# A nanobody against the helical face of YgiN

A proline set within a helix is the landmark of this site on YgiN, a bacterial quinol monooxygenase. Its ring offers a small nonpolar surface, with methionines nearby and glutamates and arginines around them.

Target sequence: MIRVLIERQFVEGMREELERVVREVIQEAVRAPGYLSGEILRDVEDNNHFVVISNWRSLEHWDAWYASDARRRVMACVEPMLQEPEHITVAEPV

Starting nanobody, 113 residues: QVQLVESGGGLVQPGRSLRLSCAASGYILSGYVRAWYRQAPGKQRELVASITDYGHTIYADSVKGRFTISRDNGKNTVYLQMNSLKPEDTAVYYCNVNKNKYWGQGTQVTVSS

Modelled complex:
């Protein structure tokens, strides 16, 4: 079991599109083989800083999702709204 | 190499419309997001709208419902239809392909009485 943390810093002035696009990314990830669960969190001190947590059956399932055309299509909508590249941490339970 | 040339800017009265065009020279940039940005004097450049190769669009809150981004795959051209223009829309508008890579020279849009 693998846990993935993604931090995203978004530009201001895109609130409605962010809410919509973030949901679309999750809807696509839920269909990916090996997806187990996840949640989207917003930094209480910065409305444009998001943390996404997802759990995957294995590293191979995460790698397959990360490289997928489905992910590429939804992430193309996200990337213009990022202030900086997203930060991804792939971790396992200790 | 890709070069981007914007056109369609100008001076218009509030409430009027303009259509910006961005023609790309060179090979079609498959898979890259195409976008319009704008920069008013003394402000940071901001995203206005973007469109993917799959037709998915996003819009800044300040323009949603008034502006429409579209593309003509056969002409390698991206458009920005700007309706109900406001003085706040006054800026230089830039065409972009791949956020950090290809930019046009910009076209001035001025909305003034």
């Amino acid at each position: 079991m693998i846990r993935v943390l993604i931090e995203r810093q978004f530009v201001e002035g895109m609130r409605e599109e962010l809410e919509r696009v973030v949901r679309e990314v999750i809807q696509e990830a839920v269909r990916a083989p090996g997806y187990l669960s996840g949640e989207i969190l917003r930094d209480v001190e910065d409305n444009n800083h998001f943390v996404v947590i997802s759990n995957w059956r294995s590293l191979e399932h995460w790698d397959a999702w990360y490289a997928s055309d489905a992910r590429r299509r939804v992430m193309a909508c996200v990337e213009p709204m990022l202030q900086e590249p997203e930060h991804i941490t792939v971790a396992e339970p200790v | 190499q890709v070069q981007l040339v914007e056109s369609g800017g100008g001076l218009v009265q509030p409430g009027r419309s303009l259509r910006l065009s961005c023609a790309a020279s060179g090979y079609i940039l498959s898979g890259y997001v195409r976008a319009w940005y704008r920069q008013a004097p003394g402000k940071q450049r901001e995203l206005v709208a973007s469109i993917t190769d799959y037709g998915h669009t996003i819009y800044a809150d300040s323009v949603k419902g008034r502006f429409t981004i579209s593309r003509d795959n056969g002409k390698n051209t991206v458009y920005l239809q700007m309706n109900s223009l406001k003085p706040e829309d006054t800026a230089v508008y830039y065409c972009n392909v791949n956020k950090n890579k290809y930019w046009g020279q910009g076209t001035q849009v001025t909305v003034s009485s």

All structures and binding outcomes here came from computational prediction, and none was measured at the bench. Numbering runs sequentially along each chain and follows no antibody scheme.

That proline, the target's Pro80, lay against the nanobody's Val33, Leu47, Ser50 and Ile58. CDR2 supplied much of the interface, while framework residues Asp61 and Lys64 met the target between Gly13 and Glu17. A script chose the edits, and each mutant was made from and compared with the best design so far, called the parent.

## V33T+Y54F

The nanobody's Val33, in CDR1, rested on the target's Ala76 and Pro80, and Tyr54, in CDR2, lay against Arg73. The mutant performed on a par with the parent in silico and was not kept. Thr33 only grazed its partners, while Phe54 held the arginine contact, suggesting that the ring mattered more than its hydroxyl.

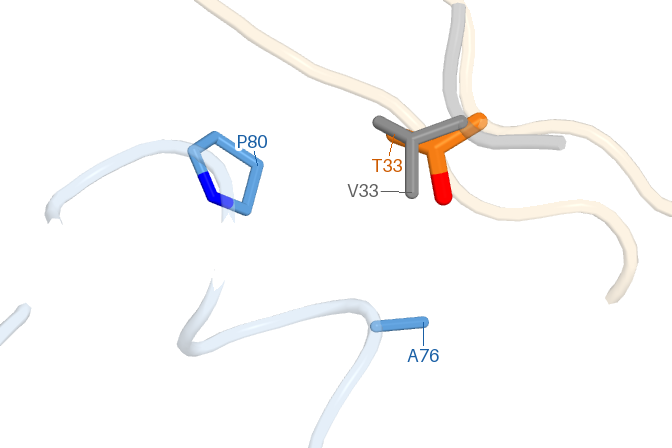
V33T beside the target's Ala76 and Pro80, with the old side chain gray, the new one orange and target residues blue. Dashes in these pictures mark polar contacts in a single prediction; the discussion ignores those that don't recur across predictions.

## Y54F+I58K

Y54F returned with an edit to CDR2's Ile58, which touched the target's Glu17, Pro80 and Met81. This mutant underperformed by a wide margin in silico and could not be placed reliably. Since Phe54 had just been tolerated, suspicion fell on Lys58, which probably brought a charge onto a largely nonpolar patch.

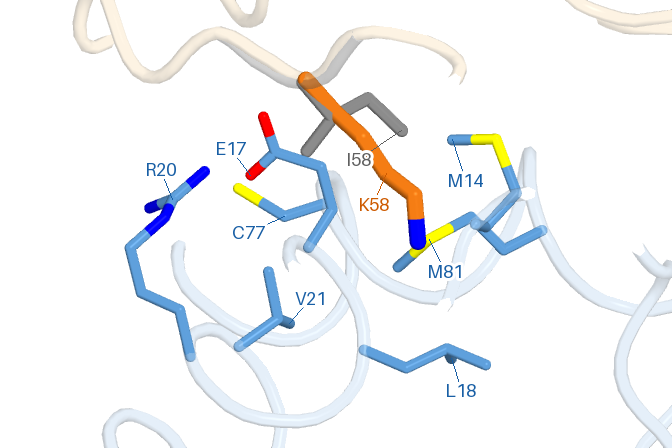
I58K laid onto the parent's pose, near target residues including Met14, Glu17 and Met81.

## Y54S+Y59H+K99I

Besides Tyr54's contact with Arg73, these edits involved two hydrogen bonds: from Tyr59's backbone to the target's Glu17, and from CDR3's Lys99 to the backbone of the target's Leu82. In silico the mutant fell far below the parent, with no dependable binding mode. Serine lacks the ring and isoleucine lacks the amine, and either loss could have contributed.

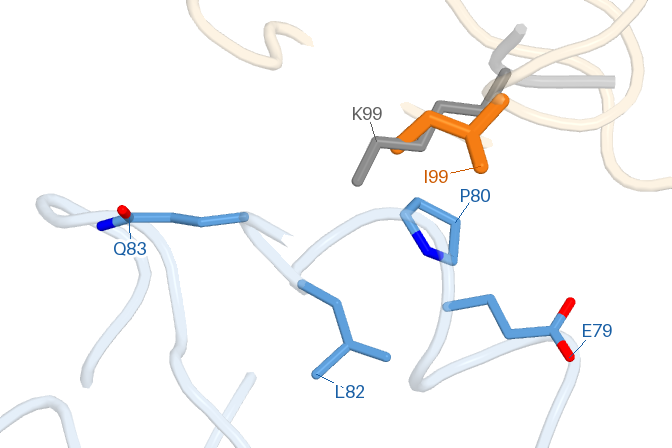
K99I near the target's Glu79, Pro80, Leu82 and Gln83.

## T57W+I58K

Thr57, in CDR2, hydrogen-bonded through its backbone to the target's Arg20, next to Ile58's contact with Pro80 and Met81. The pair underperformed heavily in silico, leaving the pose uncertain. Lys58 was again a plausible cause, so little could be concluded about the tryptophan.

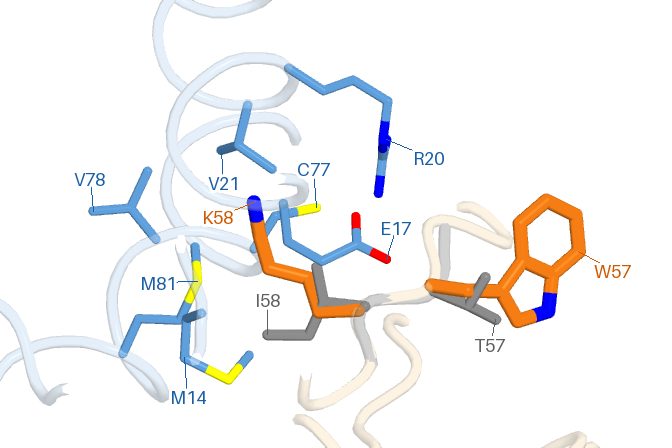
T57W+I58K laid onto the parent's pose, near the target's Glu17, Arg20, Cys77 and Met81.

## S50N+I58P

Ser50 and Ile58, both in CDR2, shared the target's Pro80. Replacing them gave a mutant that underperformed in silico and had no settled position on the target. Asparagine may have crowded the target's ring, while proline at 58 would remove a backbone NH and could distort the strand.

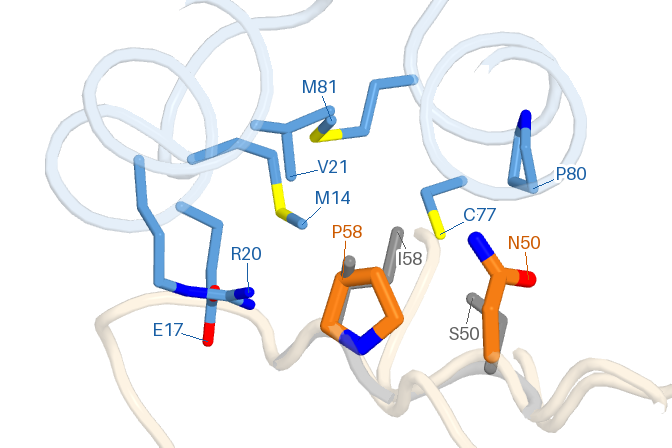
S50N+I58P laid onto the parent's pose, near the target's Cys77, Pro80 and Met81.

## I28A+D53S+H56N

Neither Ile28 in CDR1 nor Asp53 in CDR2 touched the target consistently, but His56 hydrogen-bonded to its Arg20 and leaned on Cys77. The mutant badly underperformed the parent in silico, and its docking was unresolved. Asparagine can hydrogen-bond but offers less packing surface than histidine, though the other edits might equally have altered the loops.

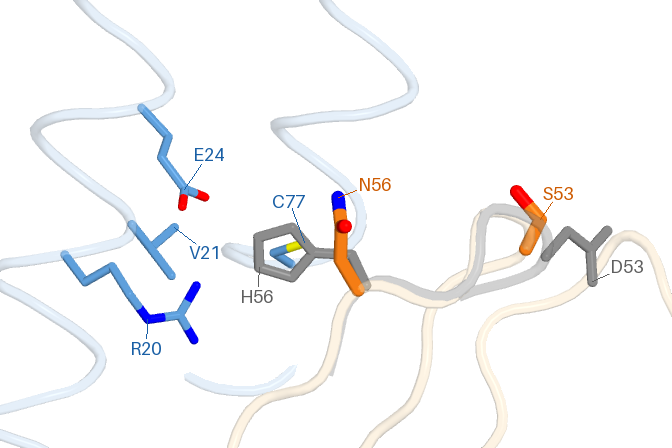
H56N and D53S laid onto the parent's pose, near the target's Arg20, Val21, Glu24 and Cys77.

## T57K+I58M+K99R

Thr57 bonded to the target's Arg20, Ile58 covered Pro80 and Met81, and Lys99 reached the Leu82 backbone. Although two of the swaps were chemically mild, the mutant underperformed severely in silico. No trustworthy pose emerged. Methionine may have fitted less snugly than branched isoleucine, or Lys57 may have been unwelcome near Arg20.

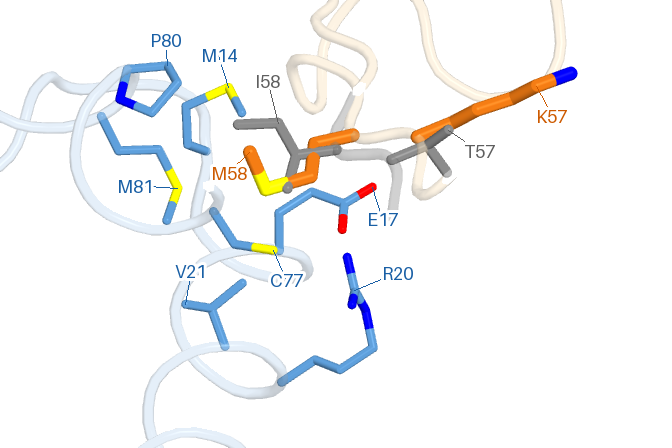
T57K+I58M near the target's Glu17, Arg20, Pro80 and Met81.

## Y54F+Y59F

Both CDR2 tyrosines lost their hydroxyls: Tyr54, against the target's Arg73, and Tyr59, whose backbone bonded to Glu17. In silico the result was essentially a tie, and the parent stayed. Both contacts survived, as would be expected if one relied on the ring and the other on the main chain.

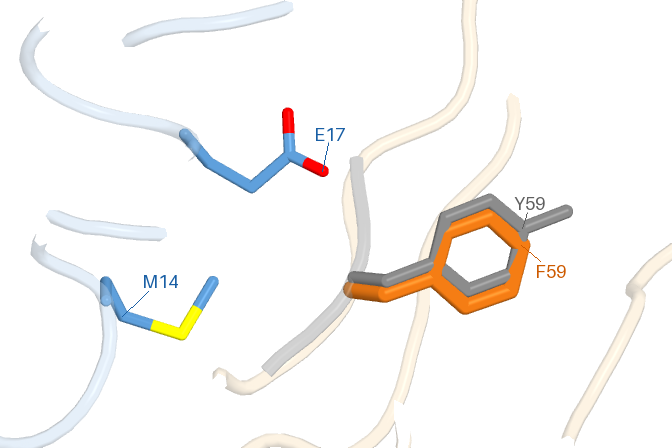
Y59F beside the target's Met14 and Glu17.

## V33M+T57R+I58M

Val33 and Ile58 flanked the target's Pro80, and Thr57 held the backbone bond to Arg20. With longer side chains at all three positions, the mutant greatly underperformed in silico and found no convincing pose. It repeated the pairing of Met58 with a positive charge at 57, so those possible causes remained entangled.

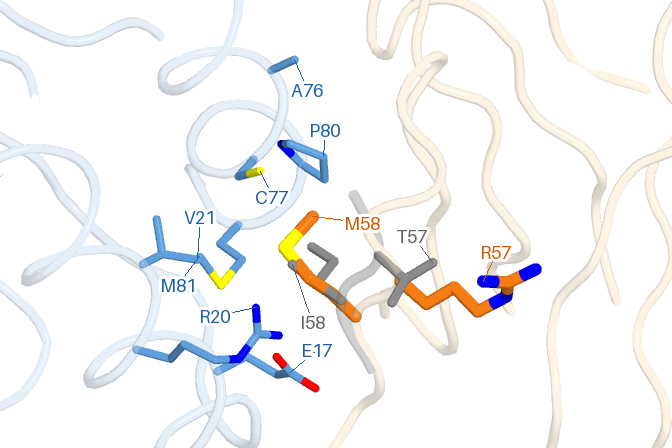
T57R+I58M near the target's Glu17, Arg20, Cys77 and Pro80.

## S50T+K99T

Ser50 sat against the target's Pro80, and Lys99 donated a hydrogen bond to Leu82's backbone. The double threonine mutant underperformed the parent in silico, and its placement was doubtful. An added methyl at 50 may not have fitted, and threonine at 99 was probably too short to replace the lysine.

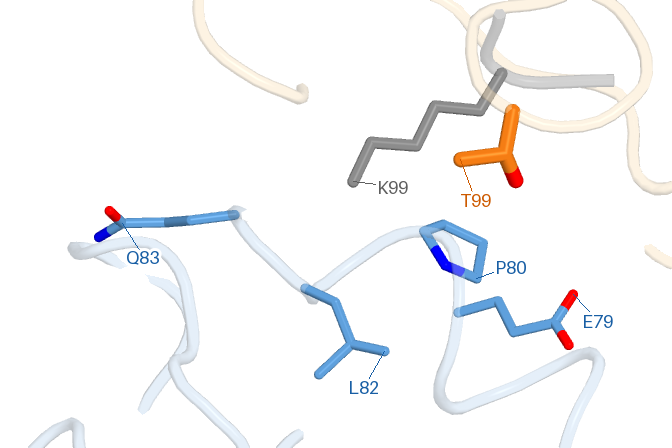
K99T near the target's Glu79, Pro80, Leu82 and Gln83.

## T52V+Y54R+T57S

Along CDR2, Thr52 touched the target's Ala76, Tyr54 met Arg73, and Thr57 bonded to Arg20. Here the underperformance in silico was large, and the complex was poorly defined. Setting Arg54 against the target's own arginine could have caused repulsion, although the subtler edits were not cleared.

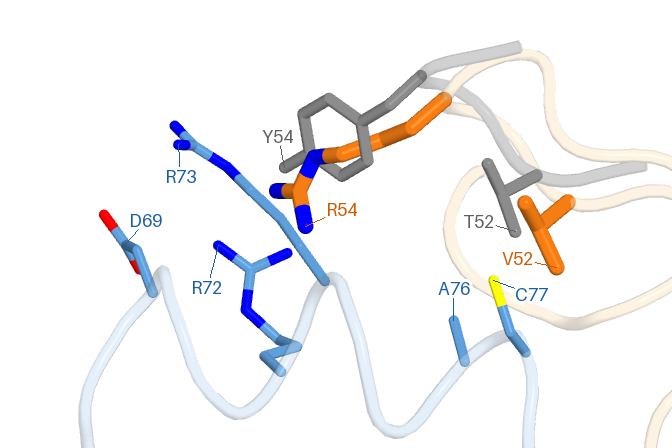
T52V+Y54R near the target's Arg72, Arg73 and Ala76.

## V33T+R34M+Y54F

The opening edits, at Val33 (against the target's Ala76 and Pro80) and Tyr54 (against Arg73), were joined by one at CDR1's Arg34, which had no persistent target contact. This mutant outperformed the parent in silico and replaced it, carrying all three edits forward.

As before, Thr33 brushed its partners and Phe54 stayed on Arg73. Because V33T+Y54F alone had been neutral, R34M made the difference in this background. Met34 did not engage the target either, so the contacts offered no explanation. This position usually points into a nanobody's core, where methionine might support the loops better than a buried charge.

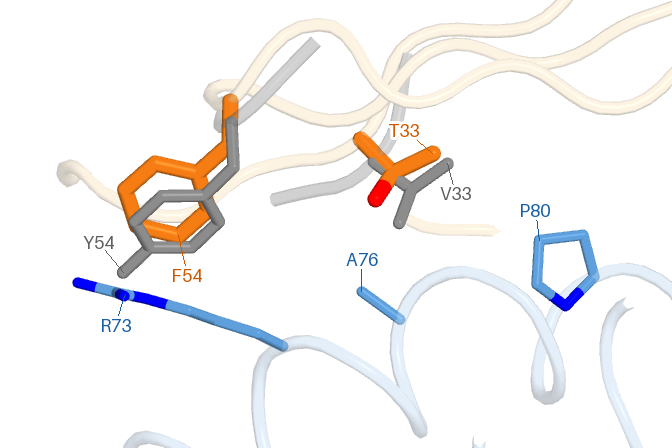
V33T and Y54F beside the target's Arg73, Ala76 and Pro80.

## S50E+I58Y+Y59D

In the new parent, Ser50 still met the target's Pro80, and Ile58 touched Met14 as well as Glu17, Pro80 and Met81. Tyr59 only skimmed Met14 and Glu17. The mutant underperformed sharply in silico, without a credible pose. A carboxylate against Pro80, a bulky ring at 58 and an acid near Glu17 were all possible liabilities.

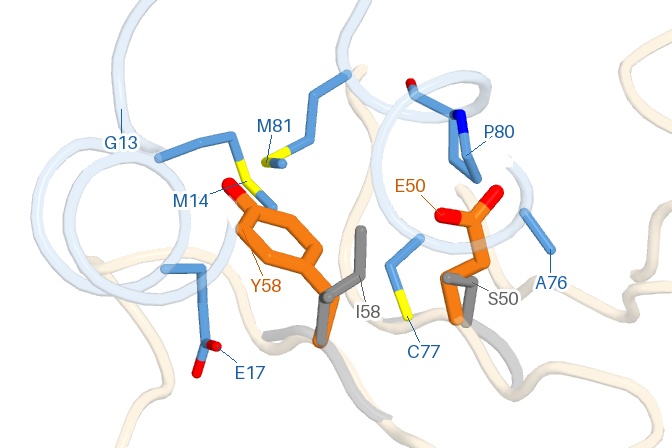
S50E+I58Y laid onto the parent's pose, near the target's Met14, Glu17, Pro80 and Met81.

## T33P+T57I

Thr33 lightly touched the target's Ala76 and Pro80, while Thr57 made the backbone bond to Arg20. In silico this pair underperformed the parent substantially. Pro33 lost the light contact, yet Ile57 kept the bond. Such small contact changes did not account for the drop; proline may have disturbed CDR1, or the threonine at 57 may have helped shape CDR2.

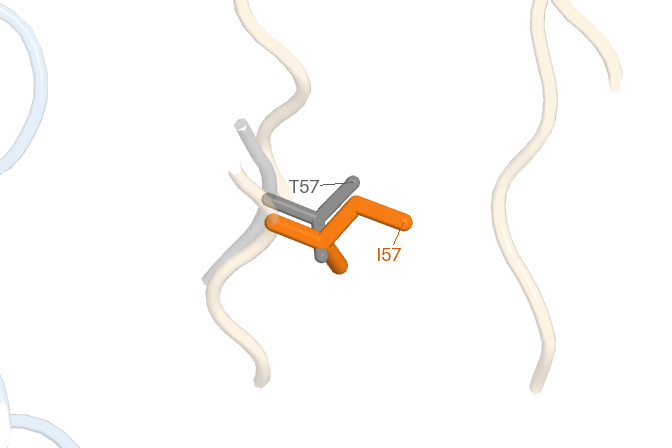
T57I, with no target residue close enough to be drawn.

## F54I+I58F+Y59D

Phe54 lay on the target's Arg73, Ile58 occupied the patch by Met14, Pro80 and Met81, and Tyr59 grazed Met14 and Glu17. The mutant underperformed by a long way in silico, and its orientation could not be established. Positions 54 and 58 both stayed hydrophobic, hinting that shape mattered, but Asp59 near Glu17 could also have been responsible.

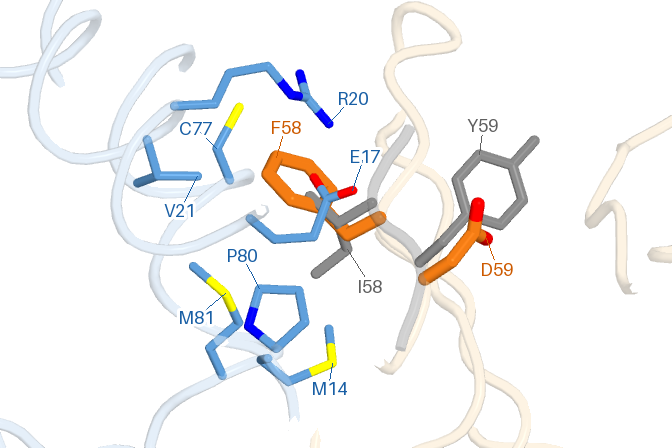
I58F+Y59D near the target's Met14, Glu17, Pro80 and Met81.

## N98V+K101D

Asn98 and Lys101, both in CDR3, had no lasting contact with the target. The mutant outperformed the parent in silico, and both edits were kept. Val98 now rested against the target's Glu79 and Pro80, and the nanobody's His56 gained a hydrogen bond to Glu24, while Asp101 stayed clear of the target. Extra nonpolar cover for the proline was an attractive explanation, but neither edit was tested alone.

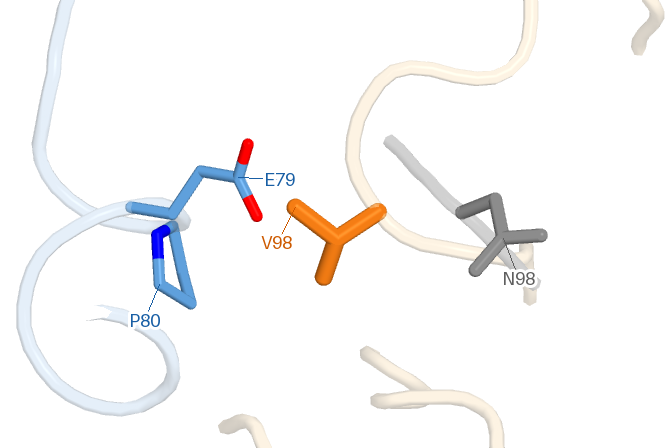
N98V beside the target's Glu79 and Pro80.

## The resulting design

The best design overall carried V33T+R34M+Y54F+N98V+K101D. It far outperformed the starting nanobody in silico, and its interface was predicted with confidence.

Final sequence: QVQLVESGGGLVQPGRSLRLSCAASGYILSGYTMAWYRQAPGKQRELVASITDFGHTIYADSVKGRFTISRDNGKNTVYLQMNSLKPEDTAVYYCNVVKNDYWGQGTQVTVSS

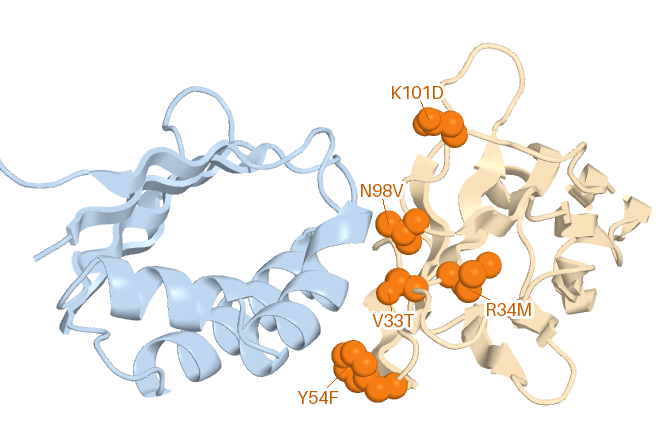
The whole final complex, with the target pale blue, the nanobody pale orange and side chains that differ from the start as orange spheres.

## What this target wants from a binder

The predictions favored close, mostly nonpolar packing around the target's Pro80, supplied by the nanobody's Leu47, small Ser50, Ile58 and Val98. Ile58 also reached Met14 and Met81, and every mutant that replaced it underperformed, though always alongside other edits. Next to this patch, the favored arrangement had Thr52 on the target's Ala76 and an aromatic ring at 54 against Arg73. The hydroxyls at 54 and 59 appeared dispensable.

At the polar rim, the models favored His56 bonding to the target's Arg20 and Glu24, Thr57 offering its backbone to Arg20, and Lys99 reaching the Leu82 backbone. Framework Asp61 bonded to the target's main chain at Gly13, Arg15 and Glu16, and Lys64 formed salt bridges with Glu16 and Glu17. Each also sat near a like charge, and neither was varied. Away from the interface, methionine was preferred to arginine at 34.

With the caution that most edits came in groups, the predictions argued against charge or added bulk at 50 and 58, proline at 33 or 58, an acid at 59, losing the ring at 54, and replacing His56, Thr57 or Lys99. They favored preserving CDR2's fit and seeking gains in the residues around it.